Interviewer: The starting design is an 83-residue minibinder against a BON domain-containing protein from Stella.

The target reads: MRARDVMTTTVHTVAPETSIAGIARLLVDRRIGAAPVVDAGGQLVGIVSESDLMRRPEIGTERERSWLMRFVSDPEALAAEYVKNEGPTAAAVMTRKVVTVGKDAPLDQVAGLMEDNRIKRVVVVDEGRVCGIVSRANFVQAIATHGTPAKVEPDPGEAGDSLLREHLLDRIRQQPWSQSPTFNVLVSGGVAHLWGAVRNDAERKAMVVAAQTMPGIRSVEDHLAVIHWNFGV

The binder reads: MKIRVFKRDGDLWVRAGDEEVNLAGFLSLIDRFFRKYGLAEDVPDLDIDDPSDLVVVINFHPKLKEAVDKASETGEPVEFELN

Predicted complex (target, then binder):
């Protein structure tokens, strides 16, 4: 099993110049925990997470709960006030040493990189461009799909499952109702395992139907959660 | 201890005792709340740093998963006991 078989493929990026308020707004609006930082030339130069925002002097104390809640409550008003007082950007707070892998990297190599570098995420690149993110959640999804925590060896039919996954992701991503930034699919033995947060029960049902009706899918395991998030106003 | 899952202003919330967290809020606040009240014990090595982590933690807690799904579908509060 490779990085491309389990990675989250919807990746939202920020520029090095993006303000802290702009990053906080993106993370909340898109319901994502981190954003790769990509410069004007398309080069990956860093990654910014909620944890990076929490390390700020204003955030890293007991008072940080109140400060973060103000960012969530009225992001435009708080962003303007923050920029006036502080003015820091992604470049100022980002993690610069970004560990990457290619899309065909074996998962045991990815797990080793995460452990060796003490990181929670590995950015997946293809021909120098970001194409996915692998996190610990993706490993747990893989274990839940295959039922064997330590098994990473190819099974008979794994090549067909990888193709079904790619087709199903494309099918769902092309739908106008599909807006979950956390949506992920793993396929094992023709069984589609659906993961992600969706806005409502209608989106959940639509994702299940799209998987059920795809040729080659034998059944669907629904691991979706209905957590209403505004994915932008 | 009773855990309550409920909707407020379109968002899903979780309450434990006199504390509550918005599941649409910052993940770091959700992570602290879930750790404090033992809601992530079935995946103890997984910090909630990404929305996908939250989905995984919820799915590995059957009572919480059922409460989240039911509160989302019906709009009515759902309570359960932690043992």
């Amino acid at each position: 099993m490779r990085a491309r078989d389990v990675m989250t493929t919807t990746v939202h990026t920020v520029a090095p110049e993006t303000s802290i308020a702009g990053i906080a707004r993106l993370l909340v609006d898109r319901r994502i925990g981190a954003a790769p930082v990509v410069d004007a030339g398309g080069q990956l130069v860093g990654i910014v997470s909620e944890s990076d925002l929490m390390r700020r002097p204003e955030i890293g104390t007991e008072r940080e709960r109140s400060w973060l809640m103000r960012f969530v409550s009225d992001p435009e008003a708080l962003a303007a006030e923050y920029v006036k007082n502080e003015g820091p950007t992604a470049a100022a707070v980002m993690t610069r040493k970004v560990v990457t892998v290619g899309k065909d990297a074996p998962l045991d190599q990815v797990a080793g990189l995460m452990e060796d570098n003490r990181i929670k995420r590995v950015v997946v690149v293809d021909e120098g461009r970001v194409c996915g993110i692998v996190s610990r959640a993706n490993f747990v999804q893989a274990i839940a799909t295959h039922g064997t925590p330590a098994k990473v060896e190819p099974d008979p039919g794994e090549a067909g499952d990888s193709l079904l996954r790619e087709h199903l992701l494309d099918r769902i991503r092309q739908q106008p109702w599909s807006q979950s930034p956390t949506f992920n699919v793993l396929v094992s033995g023709g069984v589609a395992h659906l993961w992600g947060a969706v806005r409502n029960d209608a989106e959940r049902k639509a994702m299940v139907v799209a998987a059920q009706t795809m040729p080659g899918i034998r059944s669907v395991e629904d691991h979706l959660a209905v957590i209403h998030w505004n994915f932008g106003v | 201890m009773k855990i309550r899952v409920f909707k407020r202003d379109g968002d899903l919330w979780v309450r434990a005792g006199d504390e509550e967290v918005n599941l649409a809020g910052f993940l770091s606040l959700i992570d602290r709340f879930f750790r404090k009240y033992g809601l992530a014990e079935d995946v103890p090595d997984l910090d909630i740093d990404d929305p996908s982590d939250l989905v995984v933690v919820i799915n590995f807690h059957p009572k919480l998963k059922e409460a989240v799904d039911k509160a989302s579908e019906t709009g009515e509060p759902v309570e359960f006991e932690l043992n």

How does it sit?

Designer: All structures and binding effects here are model predictions, not experimental findings. The binder's second helix lays P51, L54, V55, V56, N59 and F60 across a largely nonpolar target surface that includes I32, V140, W195, A225 and I227. In the preceding loop, the binder's D47 and D49 form salt bridges with the target's K120. Its third helix meets the target's R204, L224 and V226, while binder residues 26 to 28 reach toward the target's E50.

Interviewer: What does D47N do in that acidic loop?

Designer: Predicted affinity falls sharply. The binder's D47 pairs with the target's K120, whereas with asparagine the model finds no reliable pose. The side chains are almost the same size, so the missing negative charge is the likely cause.

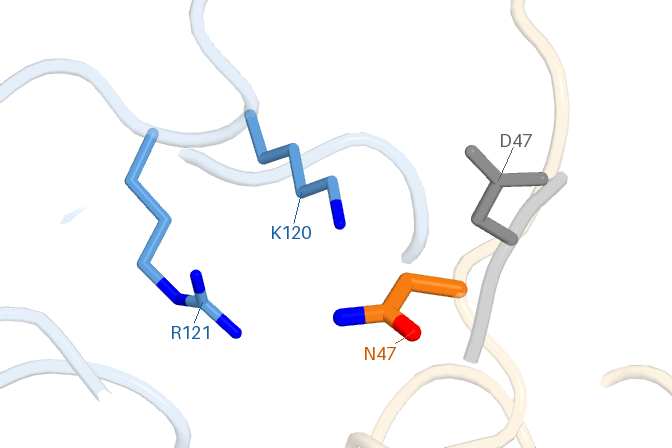
D47N near the target's K120 and R121, with the old side chain gray, the new one orange and target residues blue. Only one of the repeated predictions is pictured each time, with dashes for its possible hydrogen bonds; the discussion ignores those that don't recur across predictions.

Interviewer: What about F26N+K65L, in a loop and the third helix?

Designer: This mutant is much less likely to bind, by the model. In the starting design, F26 rests against the target's E50, L68 and F71, and K65 hydrogen-bonds to the backbone of the target's L224, despite the like charge of R204 nearby. Asparagine offers less nonpolar surface and leucine's side chain cannot hydrogen-bond. No convincing pose emerges, and either change could be responsible.

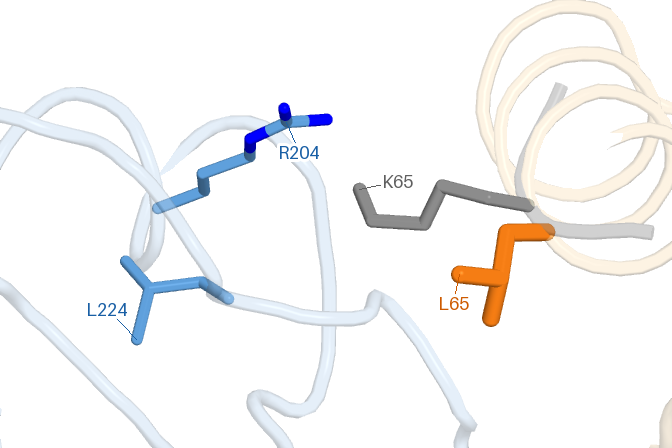
K65L laid onto the earlier design's pose, beside the target's R204 and L224.

Interviewer: And S28L, in the first helix?

Designer: It is expected to be a far weaker binder. S28 makes a backbone hydrogen bond to the target's E50, and the mutant has no dependable placement. Leucine could in principle keep a backbone bond, so its bulk or the loss of the hydroxyl may be the trouble.

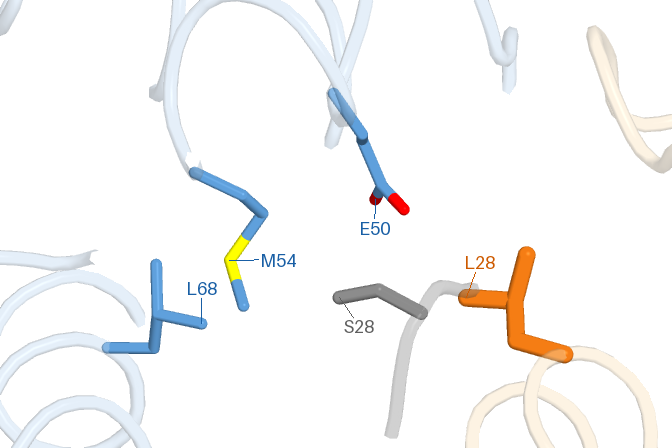
S28L laid onto the earlier design's pose, with the target's E50, M54 and L68.

Interviewer: How does I58L fare in the second helix?

Designer: Predicted affinity rises, and this mutant becomes the current lead. Isoleucine only grazes the target's I227, and leucine grazes both A225 and I227. Elsewhere, the binder's D49 gains a salt bridge with the target's R121 and its D9 a backbone hydrogen bond to N230, while D49 and P51 lose some packing. Leucine generally suits helices better, so the benefit may be indirect.

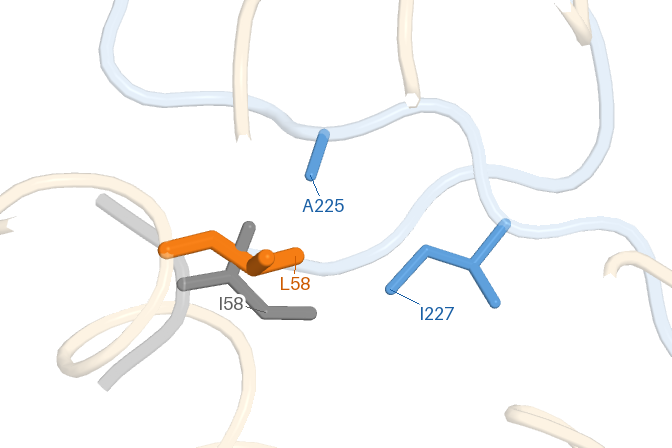
I58L beside the target's A225 and I227.

Interviewer: What happens next door with N59S?

Designer: Predicted affinity is far lower than the current lead's. N59 lies against the target's W195 and H223 and hydrogen-bonds to the H223 backbone. Serine is polar too, but probably too short to do both jobs, and the model cannot place the mutant with confidence.

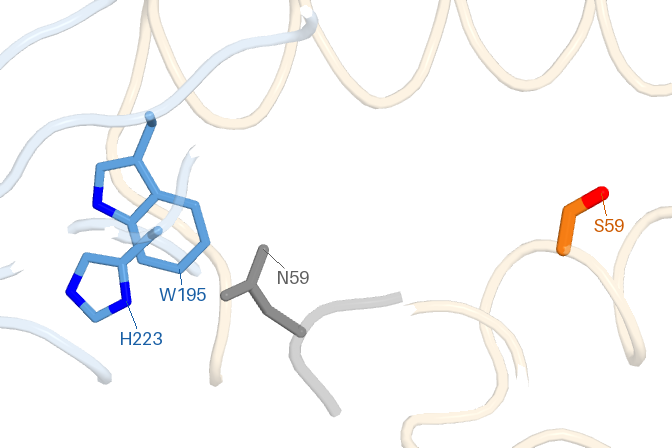
N59S laid onto the earlier design's pose, near the target's W195 and H223.

Interviewer: Does G10L, in an early loop, make a difference?

Designer: Predicted affinity is about the same, so the change is not kept. Glycine brushes the target's H228, and leucine brushes H228 and N230. The binder's D49 and K65 gain some packing, but its D9 loses the bond to N230. The larger side chain seems to find little to fill.

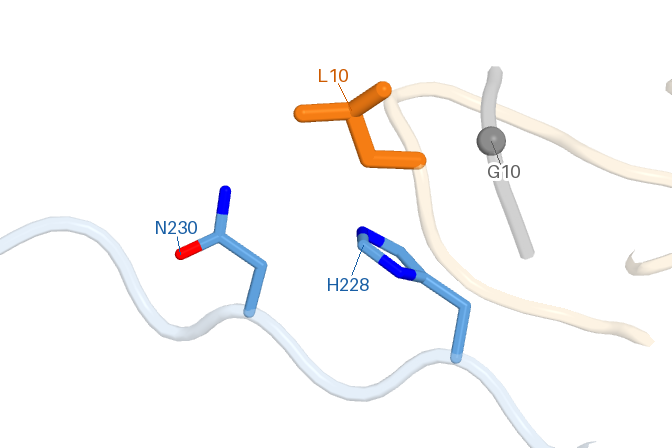
G10L near the target's H228 and N230.

Interviewer: What of K65M+E73R, both in the third helix?

Designer: By the model, it is far less likely to bind. In the current lead, K65 bonds to the target's L224 backbone and E73 sits against its D201, a like charge. Arginine might seem a good partner for D201, but the binder adopts a different pose, with M65 against the target's F231 and R73 against H228. The effects of the two changes cannot be separated.

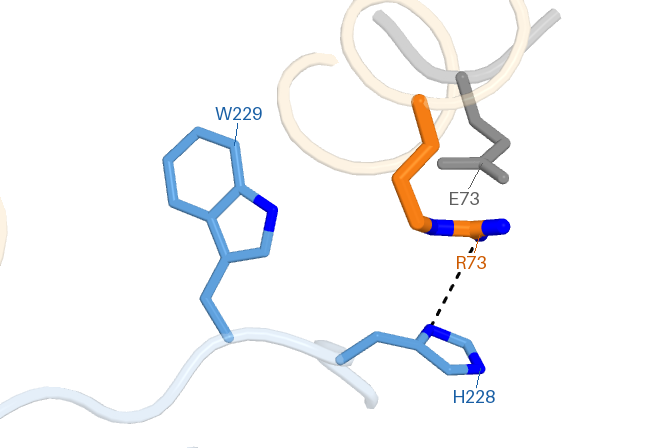
E73R with the target's H228 and W229, the old binder laid onto the new pose.

Interviewer: How about P51L, at the start of the second helix?

Designer: It is expected to be a stronger binder, and it takes over as the current lead. Proline touches the target's R31, I32 and T182. Leucine gives up I32, reaches A197 and W229, and forms a backbone-to-backbone hydrogen bond with R31. Unlike proline, it has an amide hydrogen to donate, which plausibly helps alongside its longer reach. The binder's D49 also trades a backbone bond to the target's R121 for one to G33, and its L27 and D50 settle against R31 and I32 respectively, though D9 loses its bond to N230.

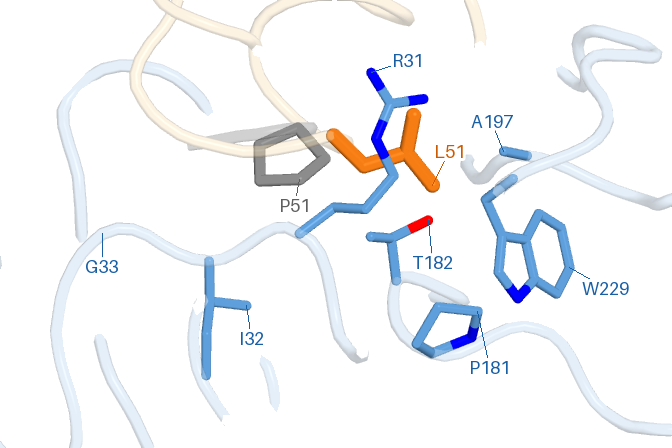
P51L among the target's R31, I32, G33, T182, A197 and W229.

Interviewer: What comes of the loop changes L23V+D49T?

Designer: Predicted affinity holds roughly level, and neither is carried forward. V23 retains leucine's backbone bond to the target's R31 and adds contact with I227. T49 retains the backbone bond to the target's G33, but exchanges the K120 salt bridge for a hydrogen bond to R121. Gains and losses may be cancelling.

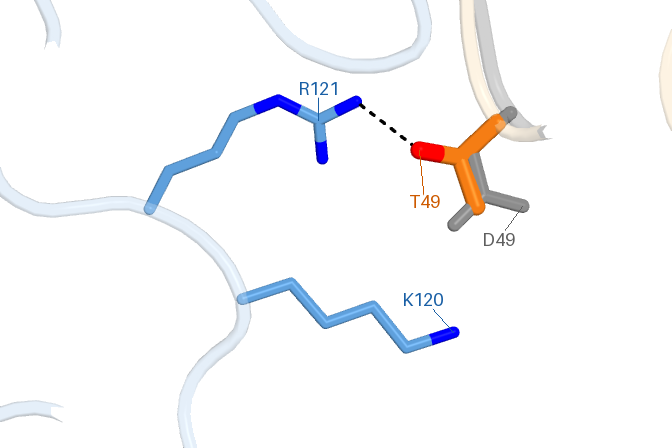
D49T beside the target's K120 and R121.

Interviewer: And L12F, in the second strand?

Designer: Predicted affinity falls. Leucine only skims the target's V226, whereas phenylalanine presses against H228. That added contact does not explain the decline, though the ring may fit the binder's own fold less well.

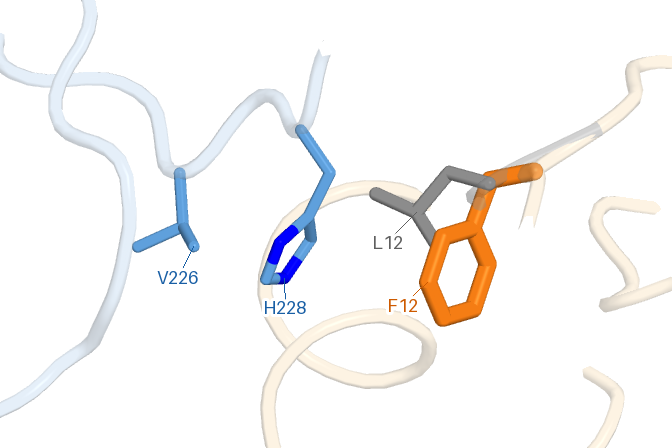
L12F near the target's V226 and H228.

Interviewer: What does F26V do?

Designer: It is about as likely to bind, by the model, so the current lead stays. F26 now rests on the target's V72, and valine meets the target's R65 and M69 instead. An aromatic ring appears dispensable here.

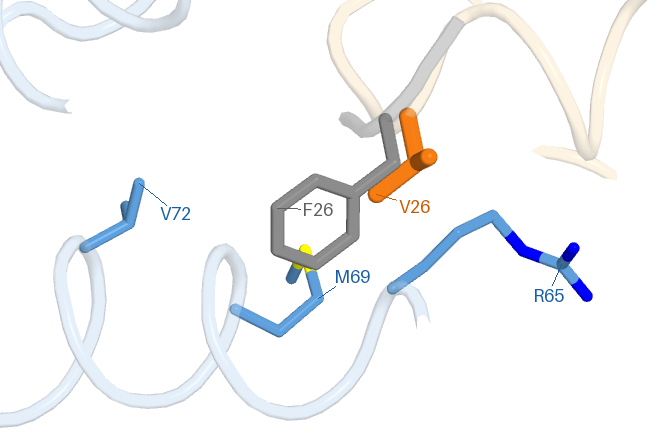
F26V with the target's R65, M69 and V72.

Interviewer: Back in the acidic loop, how does D50Y turn out?

Designer: It is expected to be a much weaker binder. The binder's D50 lies against the target's I32 and forms a salt bridge with R121. Tyrosine still touches I32, and both contacts and hydrogen-bonds to R121, but it carries no charge. That suggests a neutral hydrogen bond is a poor substitute for the ion pair, although bulk may contribute.

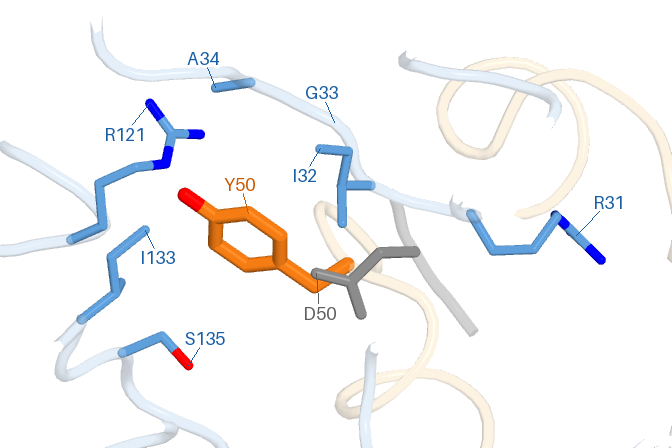
D50Y among target residues including I32, G33 and R121.

Interviewer: What about K65Q alone?

Designer: Predicted affinity is lower. Glutamine removes the like charge near the target's R204, but makes only glancing contact with L224 and A225, where lysine offers a hydrogen bond and packing. The binder's N59 also loses its bond to the target's H223 backbone. Lysine's reach apparently outweighs the repulsion, which fits the leucine and methionine mutants too, though each includes another change.

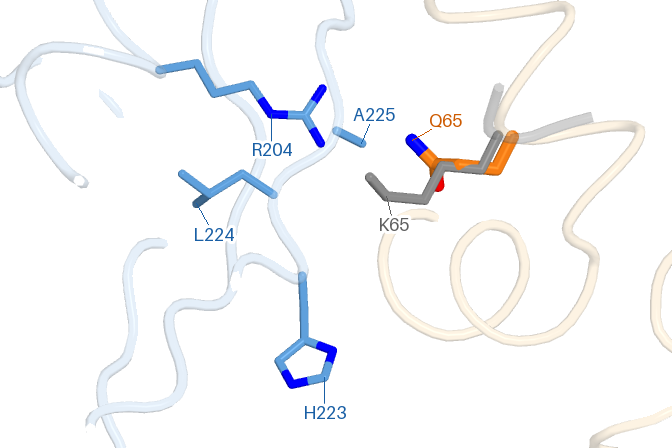
K65Q near the target's R204, H223, L224 and A225.

Interviewer: And L27A, in the first helix?

Designer: Predicted affinity is essentially unchanged, and the change is set aside. Leucine leans on the target's R31, while alanine has no lasting contact. Backbone bonds from the binder's G25 to R31 and from its D49 to G33 also disappear, so these contacts seem to contribute little.

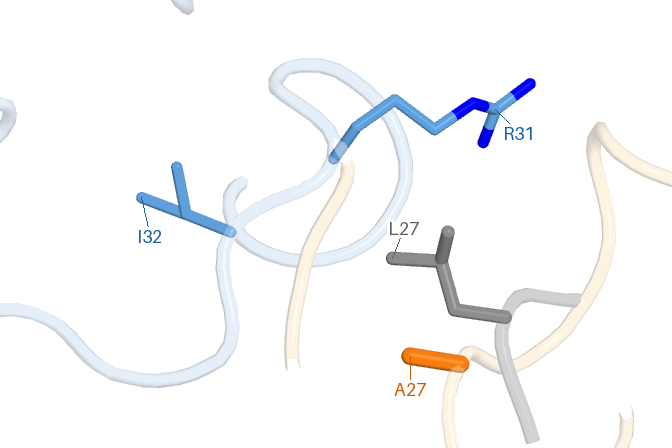
L27A beside the target's R31 and I32.

Interviewer: How does L27W+D50L do?

Designer: Predicted affinity drops steeply. No trustworthy pose remains to compare with L27's contact on the target's R31, or D50's on I32 and R121. Losing the salt bridge would agree with the D50Y result, but the bulky tryptophan could also be at fault.

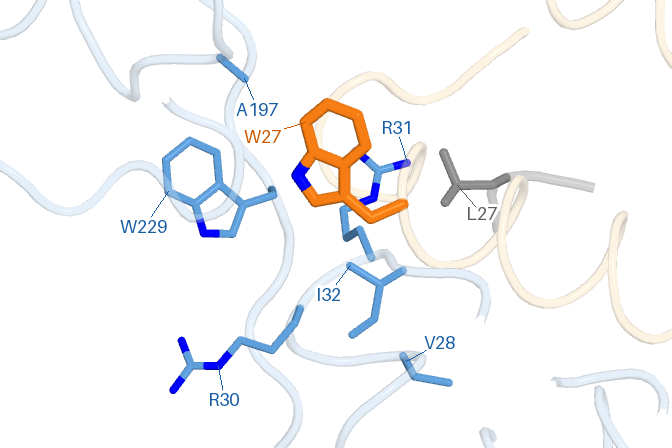
L27W laid onto the earlier design's pose, near target residues including R30, R31, I32 and W229.

Interviewer: What is the result for F26S+L29Q?

Designer: This mutant is more likely to bind, by the model, and becomes the current lead. F26 contacts the target's V72 and L29 just brushes its M69, while neither replacement touches the target consistently. The contacts do not explain the gain. Polar residues may suit a fairly exposed edge, but neither change can be credited alone. The result also cautions against blaming the earlier F26N+K65L outcome on polarity at position 26.

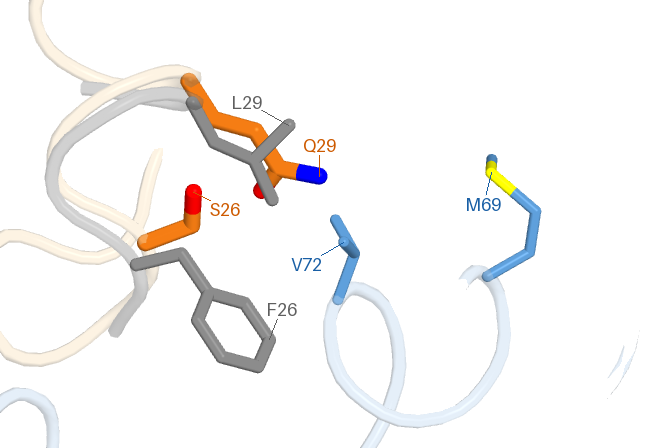
F26S and L29Q with the target's M69 and V72.

Interviewer: And V55I+S72T, in the second and third helices?

Designer: Predicted affinity is higher, making this the current lead. Each change adds one carbon. I55 keeps valine's contacts with the target's G196 and A197 but not A225, and T72 sits against the target's V226 as serine does. The binder's D11 gains a hydrogen bond to the target's H228, while its K65 comes away from A225. A snugger fit is plausible, but the credit belongs to the pair.

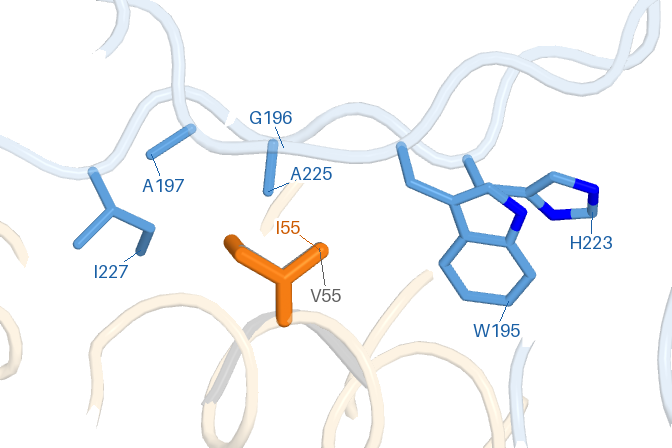
V55I among target residues including W195, G196, A197 and A225.

Interviewer: What do the loop changes A24I+L46I do?

Designer: The mutant is expected to be a far weaker binder. A24 rests on the target's H228, whereas I24 meets W229 and makes a backbone bond to R31. I46 keeps leucine's contact with the target's R136 and adds V140. The binder's K65 and T72 gain contacts too, but its D11 loses the bond to H228, L51 leaves I227, and F60 leaves A144. The branched side chains may shift the binder off better contacts, though which one matters is unclear.

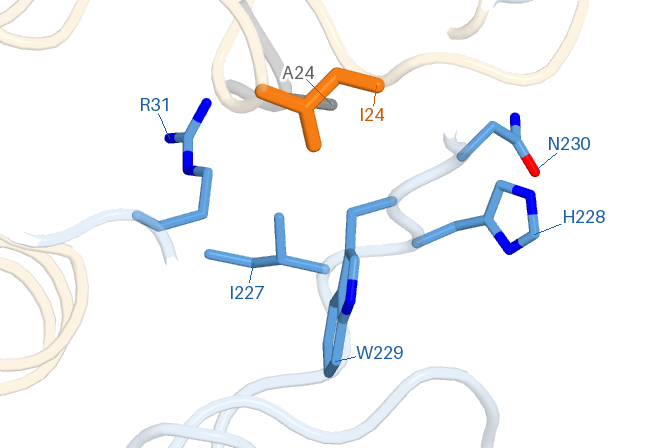
A24I near the target's R31, H228 and W229.

Interviewer: Which design comes out best overall?

Designer: The one carrying F26S+L29Q+P51L+V55I+I58L+S72T. Its predicted affinity is far higher than the starting design's, and its interface is modelled with confidence.

Its sequence is: MKIRVFKRDGDLWVRAGDEEVNLAGSLSQIDRFFRKYGLAEDVPDLDIDDLSDLIVVLNFHPKLKEAVDKATETGEPVEFELN

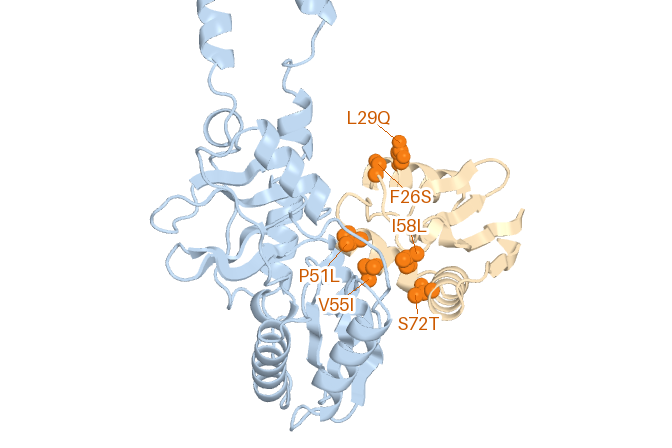
The final complex, with the target pale blue, the binder pale orange and side chains that differ from the start as orange spheres.

Interviewer: So what does this target want from a binder?

Designer: The predictions favor a nonpolar helix face flanked by specific polar contacts. The binder's L51 reaches the target's R31, A197 and W229, with I55 against G196 and A197, and L58 beside I227. V56 and F60 cover the target helix around V140, though neither is varied here.

On one flank, the predictions favor aspartates at binder positions 47 and 50, facing the target's K120 and R121. Position 49 seems more tolerant. On the other, they favor N59 and K65, whose side chains reach the target's backbone at H223 and L224, with the binder's D69 pairing with R204 and T72 against V226. Binder positions 26 and 29 can be polar, and 27 can be small.

They argue against neutralizing D47 or D50, shortening N59, or replacing K65 merely to relieve a like charge. Extra bulk at binder positions 12 and 28 also fares poorly, as does isoleucine at 24 and 46 together, so an added contact is no guarantee of higher predicted affinity.